A proline in one of the target's loops touches all three binding loops (CDRs) of the starting nanobody. The target is an EVE domain-containing protein from Acidobacteriota. All structures and binding effects here are model predictions, and experiments might show something different.

Target sequence: MPNYWFFLTDPEDYHLDELFAKKTEVWDGVLGSVAQKYLGAIRKGDKIIGYHTAPDKCVYAVLEATSEPYQNPELEQKNLVIKLRGVARFKRVVPLAELKANPLLKQMKLFKMFRPIAVSPLTSAEYQEIYRLGGLNSE

Starting nanobody: EVQLVESGGGLVQPGRSLTLSCAASGSTFKSPPMGWYRQAPGKQRELVAAINEFGTNYADSVKGRFTISRDNAKNSIYLQMNSLRPEDTALYYCARFVAGRHDRVYWGQGTQVTVSS

Numbering runs sequentially along each chain and follows no antibody scheme, making that target proline Pro116. Each trial alters the binder and is compared with the running best, initially the starting design.

Trial 1 changes Asp103 to Arg in CDR3. The aspartate rests against target Val30 and Leu31 and hydrogen-bonds to the backbone of Gly29, Leu31 and Gly32. Is the substitution likely to improve, impair or maintain binding?

Result: It likely impairs binding, so Asp103 stays. The variant cannot be placed reliably on the target. A short carboxylate can accept hydrogen bonds from backbone amides, a role arginine presumably cannot fill.

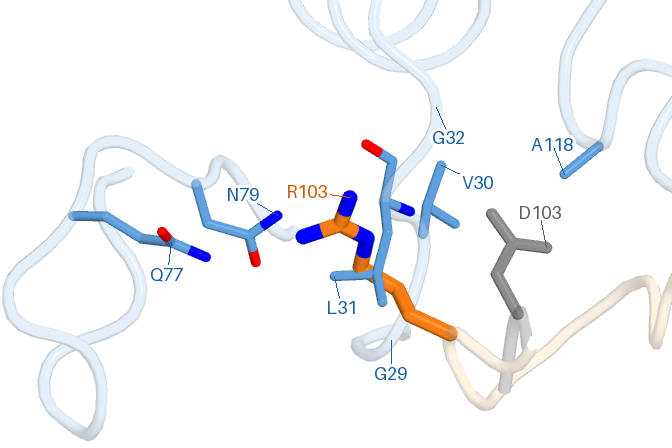
Asp103 (gray) to Arg (orange), laid onto the earlier pose, with target residues including Gly29, Val30, Leu31 and Gly32 in blue. In every panel, a dashed line is a polar contact in that particular model; the text follows the consensus of the predictions, so the two can differ.

Trial 2 changes Phe97 to Trp in CDR3, where the phenyl ring lies against target Arg115. Is predicted binding up, down or flat?

Result: Up, by a large margin, and Trp97 joins the running best. Its partner is still Arg115. The larger, more electron-rich indole may make a better surface for that positively charged side chain.

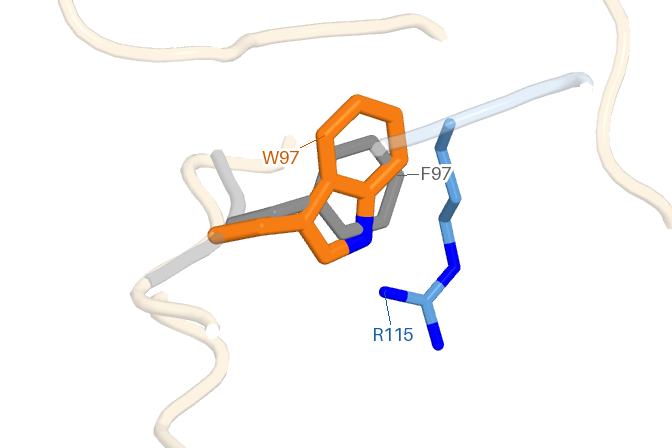
Phe97 to Trp beside target Arg115.

Trial 3 changes Arg101 to Ser in CDR3. The arginine lies along target Tyr14 and Trp27, forms salt bridges with Glu25 and Asp28, and hydrogen-bonds to the Val26 backbone. Does the substitution reduce predicted affinity?

Result: Yes, modelled affinity falls sharply, and Arg101 stays. No dependable bound arrangement emerges. Serine probably lacks both the reach and the charge for this aromatic, acidic patch.

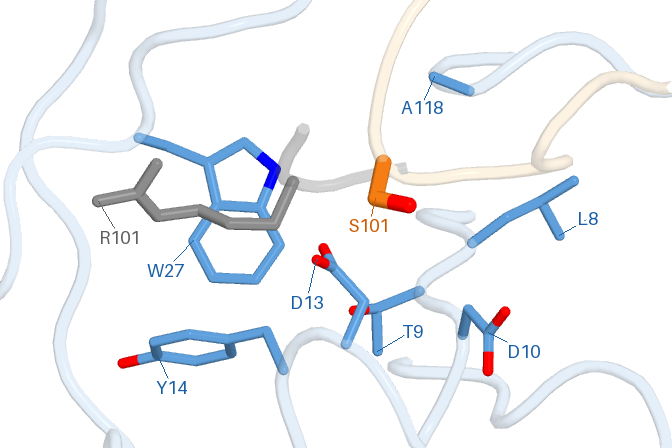
Arg101 to Ser, laid onto the earlier pose, near target Asp13, Tyr14 and Trp27.

Trial 4 changes Asn57 to Met in CDR2. The asparagine touches target Phe114 and hydrogen-bonds to the backbone of Met113 and Phe114. Is this likely to hurt the interaction?

Result: Yes, it is predicted to hurt badly, so Asn57 stays. Methionine touches target Lys112, Met113 and Phe114 but loses the hydrogen bonds. Nonpolar contact is apparently a poor replacement where the target's backbone offers polar partners.

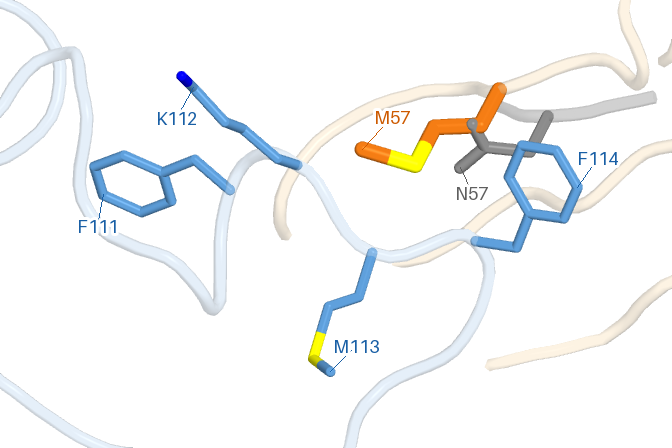
Asn57 to Met beside target Phe111, Lys112, Met113 and Phe114.

Trial 5 returns to the binder arginine that meets target Tyr14, Glu25, Trp27 and Asp28. Suppose the substitution is Arg101 to Asn: would that be an upgrade for binding?

Result: No, it is a large predicted downgrade and is set aside. The binder's placement becomes uncertain. Asparagine can form hydrogen bonds but is short and neutral, which suggests that polarity alone is not enough here.

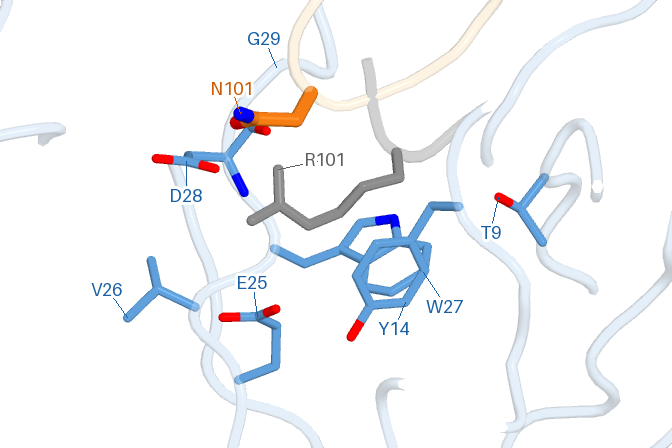
Arg101 to Asn, laid onto the earlier pose, near target Tyr14, Glu25, Trp27 and Asp28.

Trial 6 changes Arg101 to Lys, amid the same aromatic and acidic target residues. Would one anticipate weaker binding than with the running best?

Result: No, better binding is predicted, and Lys101 is carried forward. It keeps the contacts with target Tyr14, Glu25 and Trp27, the Val26 backbone bond and the Asp28 salt bridge, though not the bridge to Glu25. Length and positive charge seem to be what this patch needs, but the contacts do not explain why lysine outranks arginine.

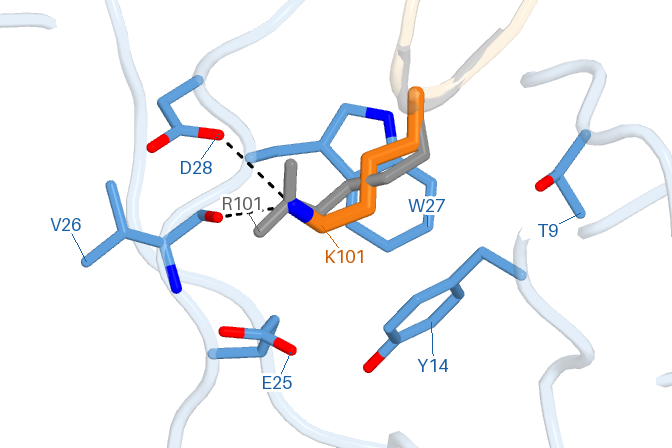
Arg101 to Lys among target Tyr14, Glu25, Val26, Trp27 and Asp28.

Trial 7 combines Glu53 to Asn in CDR2 with Trp97 to Thr. The glutamate hydrogen-bonds to target Tyr51 and the Ala54 backbone while nestling against Thr53, Lys57 and Leu96, and the tryptophan meets target Arg115. Should the pair improve, impair or maintain binding?

Result: It is predicted to impair binding greatly, and neither substitution is kept. There is no trustworthy structure of this complex. Both side chains shrink and may lose their partners, but their effects cannot be separated.

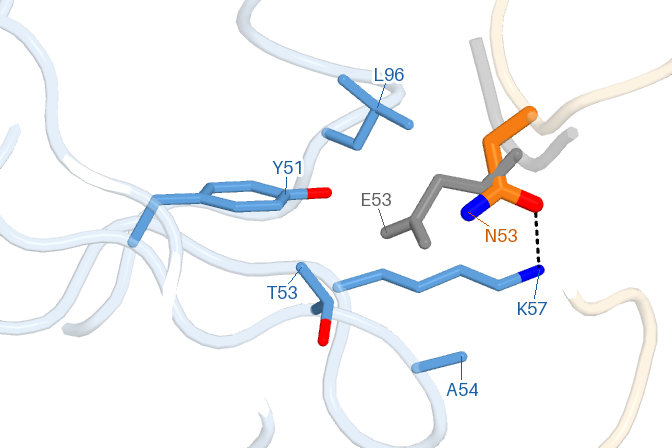
Glu53 to Asn near target Tyr51, Thr53, Ala54, Lys57 and Leu96.

Trial 8 pairs Glu53 to His with Asp103 to Gly. The glutamate bonds to target Tyr51 and Ala54, and the aspartate to the backbone of target Gly29 and Leu31. Does modelled binding go up, down or stay flat?

Result: Down, steeply, so the running best stands. Histidine keeps most neighbours without the hydrogen bonds, and glycine only grazes its loop. Binder Phe54 loses target Leu8, Tyr51 and Pro116, although binder Val98 and Ala99 gain contacts. Either substitution, or both, could be responsible.

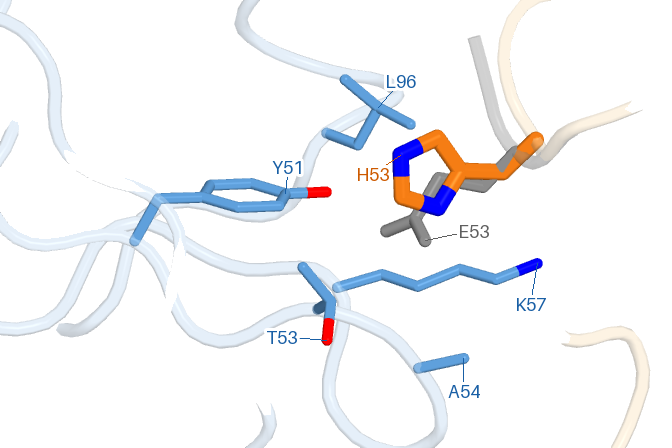
Glu53 to His near target Tyr51, Thr53, Lys57 and Leu96.

Trial 9 changes only Glu53 to Gln, replacing the carboxylate that bonds to target Tyr51 and Ala54 with an amide of similar size. Does this reduce predicted affinity?

Result: Yes, computed affinity drops greatly, and Glu53 stays. Glutamine retains only target Leu96. Binder Asn52 loses target Pro116 and binder Phe54 loses target Leu8 and Tyr51, while new contacts from binder Phe29 and Tyr37 do not compensate. The carboxylate, close to target Lys57, probably helps seat CDR2.

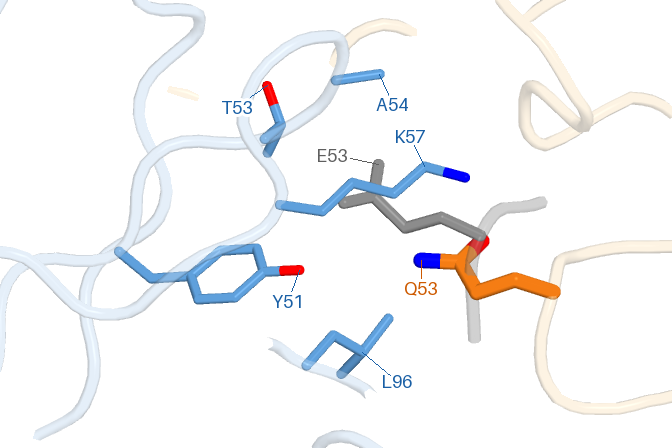
Glu53 to Gln near target Tyr51, Ala54, Lys57 and Leu96.

Trial 10 combines Pro32 to Lys in CDR1 with Ala99 to Val in CDR3. The proline has no lasting target contact, while the alanine touches target Pro116 and Ile117. Is the pair likely to hurt the interaction?

Result: No, it is predicted to help, and both are carried forward. Lys32 forms salt bridges with target Asp10 and Glu12 and bonds to the Ala54 backbone. Val99 additionally reaches target Leu8 and Ala118, and binder Ser31, Val98 and His102 gain contacts too. Charge pairing and fuller nonpolar packing may both contribute, but this trial cannot divide the credit.

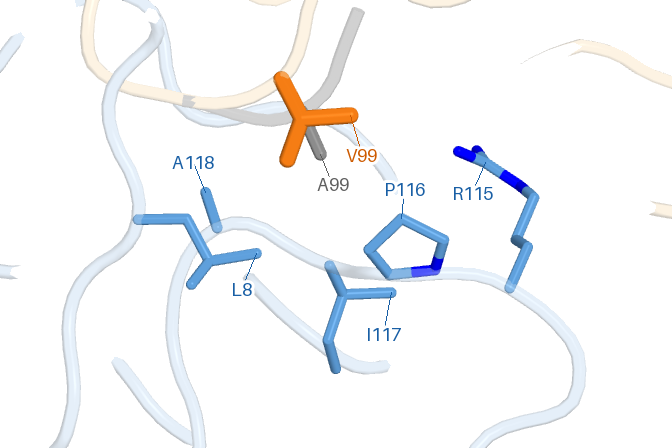
Ala99 to Val among target Leu8, Pro116, Ile117 and Ala118.

Trial 11 involves Gly100 to Ala and Lys101 to Glu in CDR3. The glycine brushes target Leu8, Thr9, Trp27, Gly29, Val30 and Ala118, while the lysine pairs with target Asp28. Would swapping in both be an upgrade?

Result: No, the prediction is a severe downgrade, and neither is kept. No clear binding position is found. Glutamate may be repelled by target Glu25 and Asp28, and alanine may crowd a tight spot, but neither is tested alone.

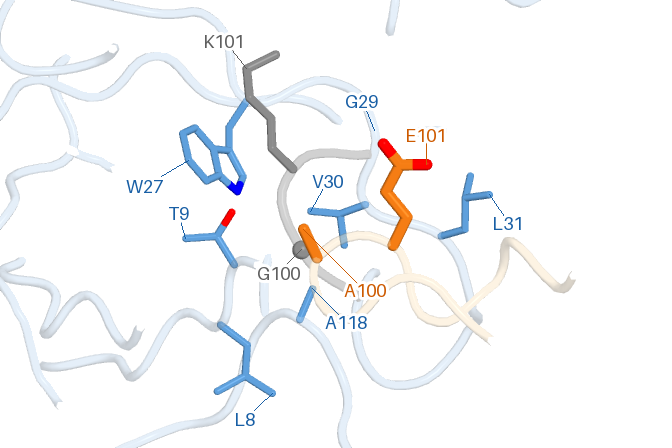
Gly100 to Ala and Lys101 to Glu, laid onto the earlier pose, near target Leu8, Trp27 and Gly29.

Trial 12 changes Lys32 to Tyr. The lysine bridges to target Asp10 and Glu12 and bonds to the Ala54 backbone. Would one expect this variant to bind less well than the running best?

Result: Yes, weaker binding is expected, so Lys32 stays. Tyrosine hydrogen-bonds to target Glu12 and leans on Ala54, but forms no salt bridge. This suggests that positive charge is useful beside these acids.

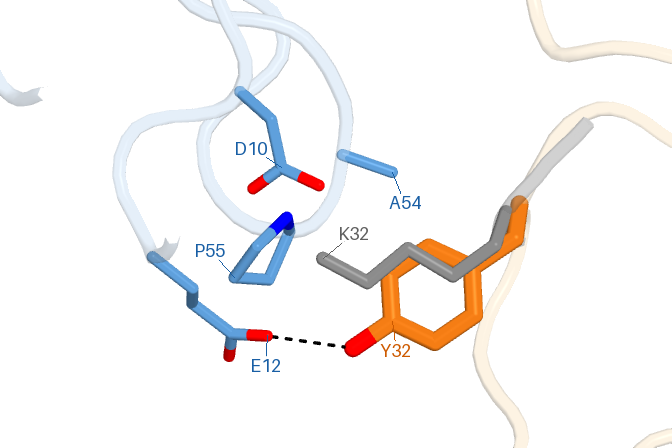
Lys32 to Tyr beside target Asp10, Glu12, Ala54 and Pro55.

Trial 13 changes Asp103 to Tyr. The aspartate touches target Val30 and bonds to the backbone of Gly29 and Leu31. Would you estimate that this improves, impairs or maintains binding?

Result: It is predicted to impair binding, and Asp103 remains. Tyrosine touches target Gly29 and Leu31 without the hydrogen bonds, and binder Phe54, Val99 and His102 also lose contacts. Like arginine, it seems a poor stand-in for a compact hydrogen-bond acceptor.

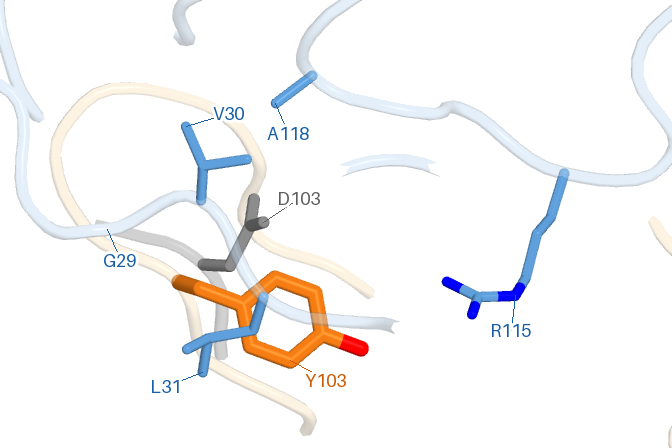
Asp103 to Tyr near target Gly29, Val30 and Leu31.

Trial 14 changes His102 to Arg in CDR3. The histidine hydrogen-bonds to target Asp13 and rests against Tyr14. Up, down or flat: where does predicted binding go?

Result: About flat, and His102 stays. Arginine forms a salt bridge with target Asp13 and bonds to its backbone, but gives up Tyr14. The gain and loss may roughly cancel.

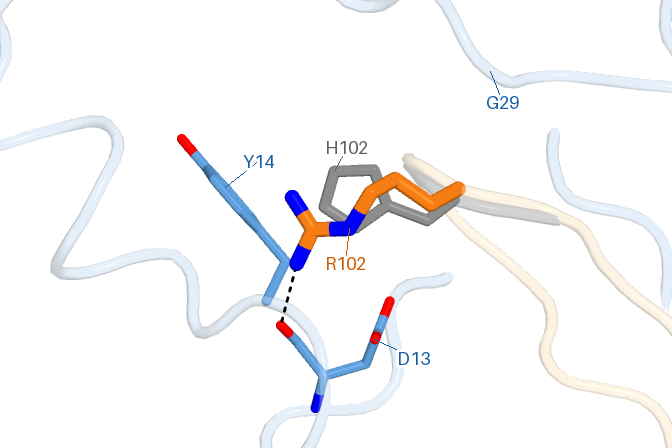
His102 to Arg beside target Asp13, Tyr14 and Gly29.

Trial 15 combines Gly100 to Leu with Asp103 to Ile. The glycine lightly contacts target residues including Leu8, Trp27 and Ala118, and the aspartate bonds to the target backbone at Gly29 and Leu31. Does the pair reduce predicted affinity?

Result: Yes, modelled affinity decreases greatly, and both are set aside. How this variant would sit is unclear. Leucine may be too bulky, and isoleucine's side chain cannot hydrogen-bond, but the share of each is unknown.

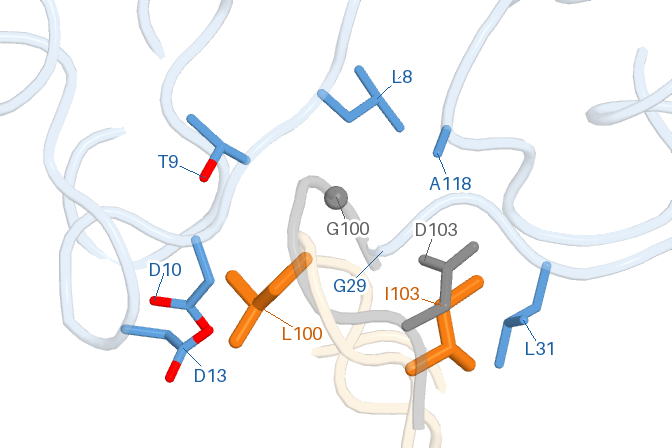
Gly100 to Leu and Asp103 to Ile, laid onto the earlier pose, near target Leu8, Gly29, Leu31 and Ala118.

Trial 16 changes Pro33 to Glu in CDR1, where the proline sits against target Pro116. Is this likely to hurt the interaction?

Result: No, the predicted interaction stays about the same, and Pro33 is retained. Glutamate keeps target Pro116 and adds a salt bridge to Arg115. Binder Phe54 trades target Leu8 for Lys100, while binder Ala50 and Asn57 lose contacts, which may offset the new bridge.

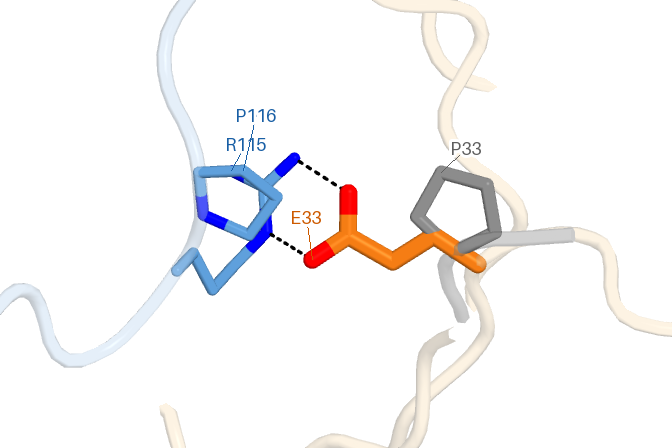
Pro33 to Glu beside target Arg115 and Pro116.

Trial 17 changes Glu53 to Lys. The glutamate bonds to target Tyr51 and Ala54, next to Lys57. Would this swap be an upgrade for binding?

Result: No, it is a large predicted downgrade, so Glu53 stays. Lysine touches only target Lys57 and Leu96, and binder Asn52 and Phe54 lose contacts as they do with glutamine. The missing carboxylate is the likely common cause, perhaps compounded here by charge repulsion.

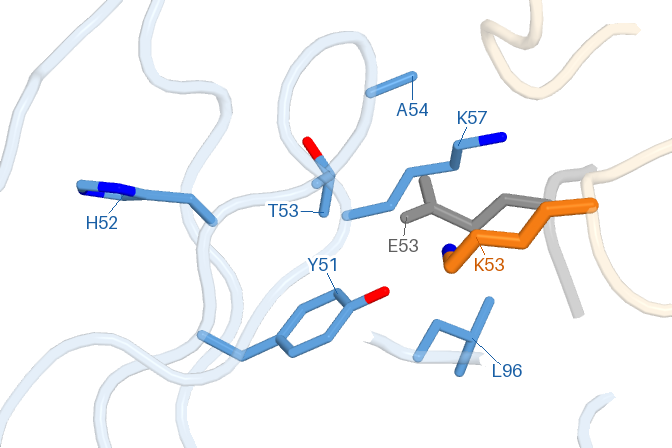
Glu53 to Lys near target Tyr51, Ala54, Lys57 and Leu96.

The overall best is the design from trial 10, carrying Pro32 to Lys, Phe97 to Trp, Ala99 to Val and Arg101 to Lys. It ranks far above the start in predicted binding, and its interface is modelled with confidence.

Final sequence: EVQLVESGGGLVQPGRSLTLSCAASGSTFKSKPMGWYRQAPGKQRELVAAINEFGTNYADSVKGRFTISRDNAKNSIYLQMNSLRPEDTALYYCARWVVGKHDRVYWGQGTQVTVSS

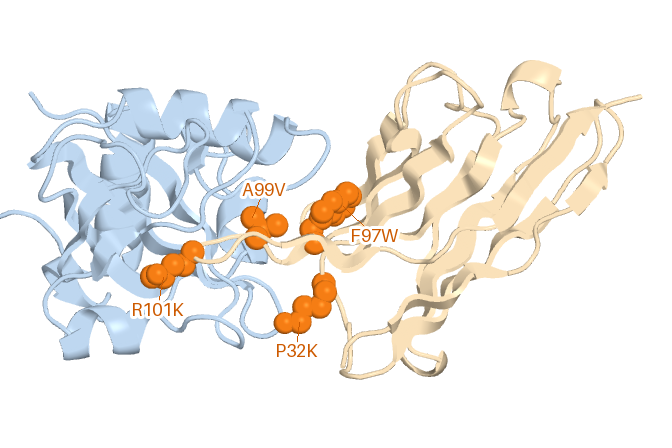
The whole final complex, with the target pale blue, the binder pale orange and side chains that differ from the start as orange spheres.

Against this target, the predictions favor precisely placed polar groups. Binder Glu53 holds target Tyr51 and Ala54, while binder Asn57 and Asp103 bond to the backbone of target loops. They also favor long, positive side chains at the acidic patches: binder Lys101 by target Glu25 and Asp28, and binder Lys32 by target Asp10 and Glu12.

For packing, the favored design sets the broad ring of Trp97 against target Arg115, and both Val99 and Phe54 against target Leu8 and Pro116. The evidence for the latter two is thinner, since Val99 is never tested alone and Phe54 is never varied. Binder positions 33 and 102 look more tolerant, and an added salt bridge at either brings no clear predicted gain.

The predictions argue against removing the carboxylate at binder position 53, putting a short neutral residue at 101, or trading the hydrogen bonds at 57 and 103 for bulk. Keeping Gly100 is prudent too, although larger residues there are tested only alongside other substitutions.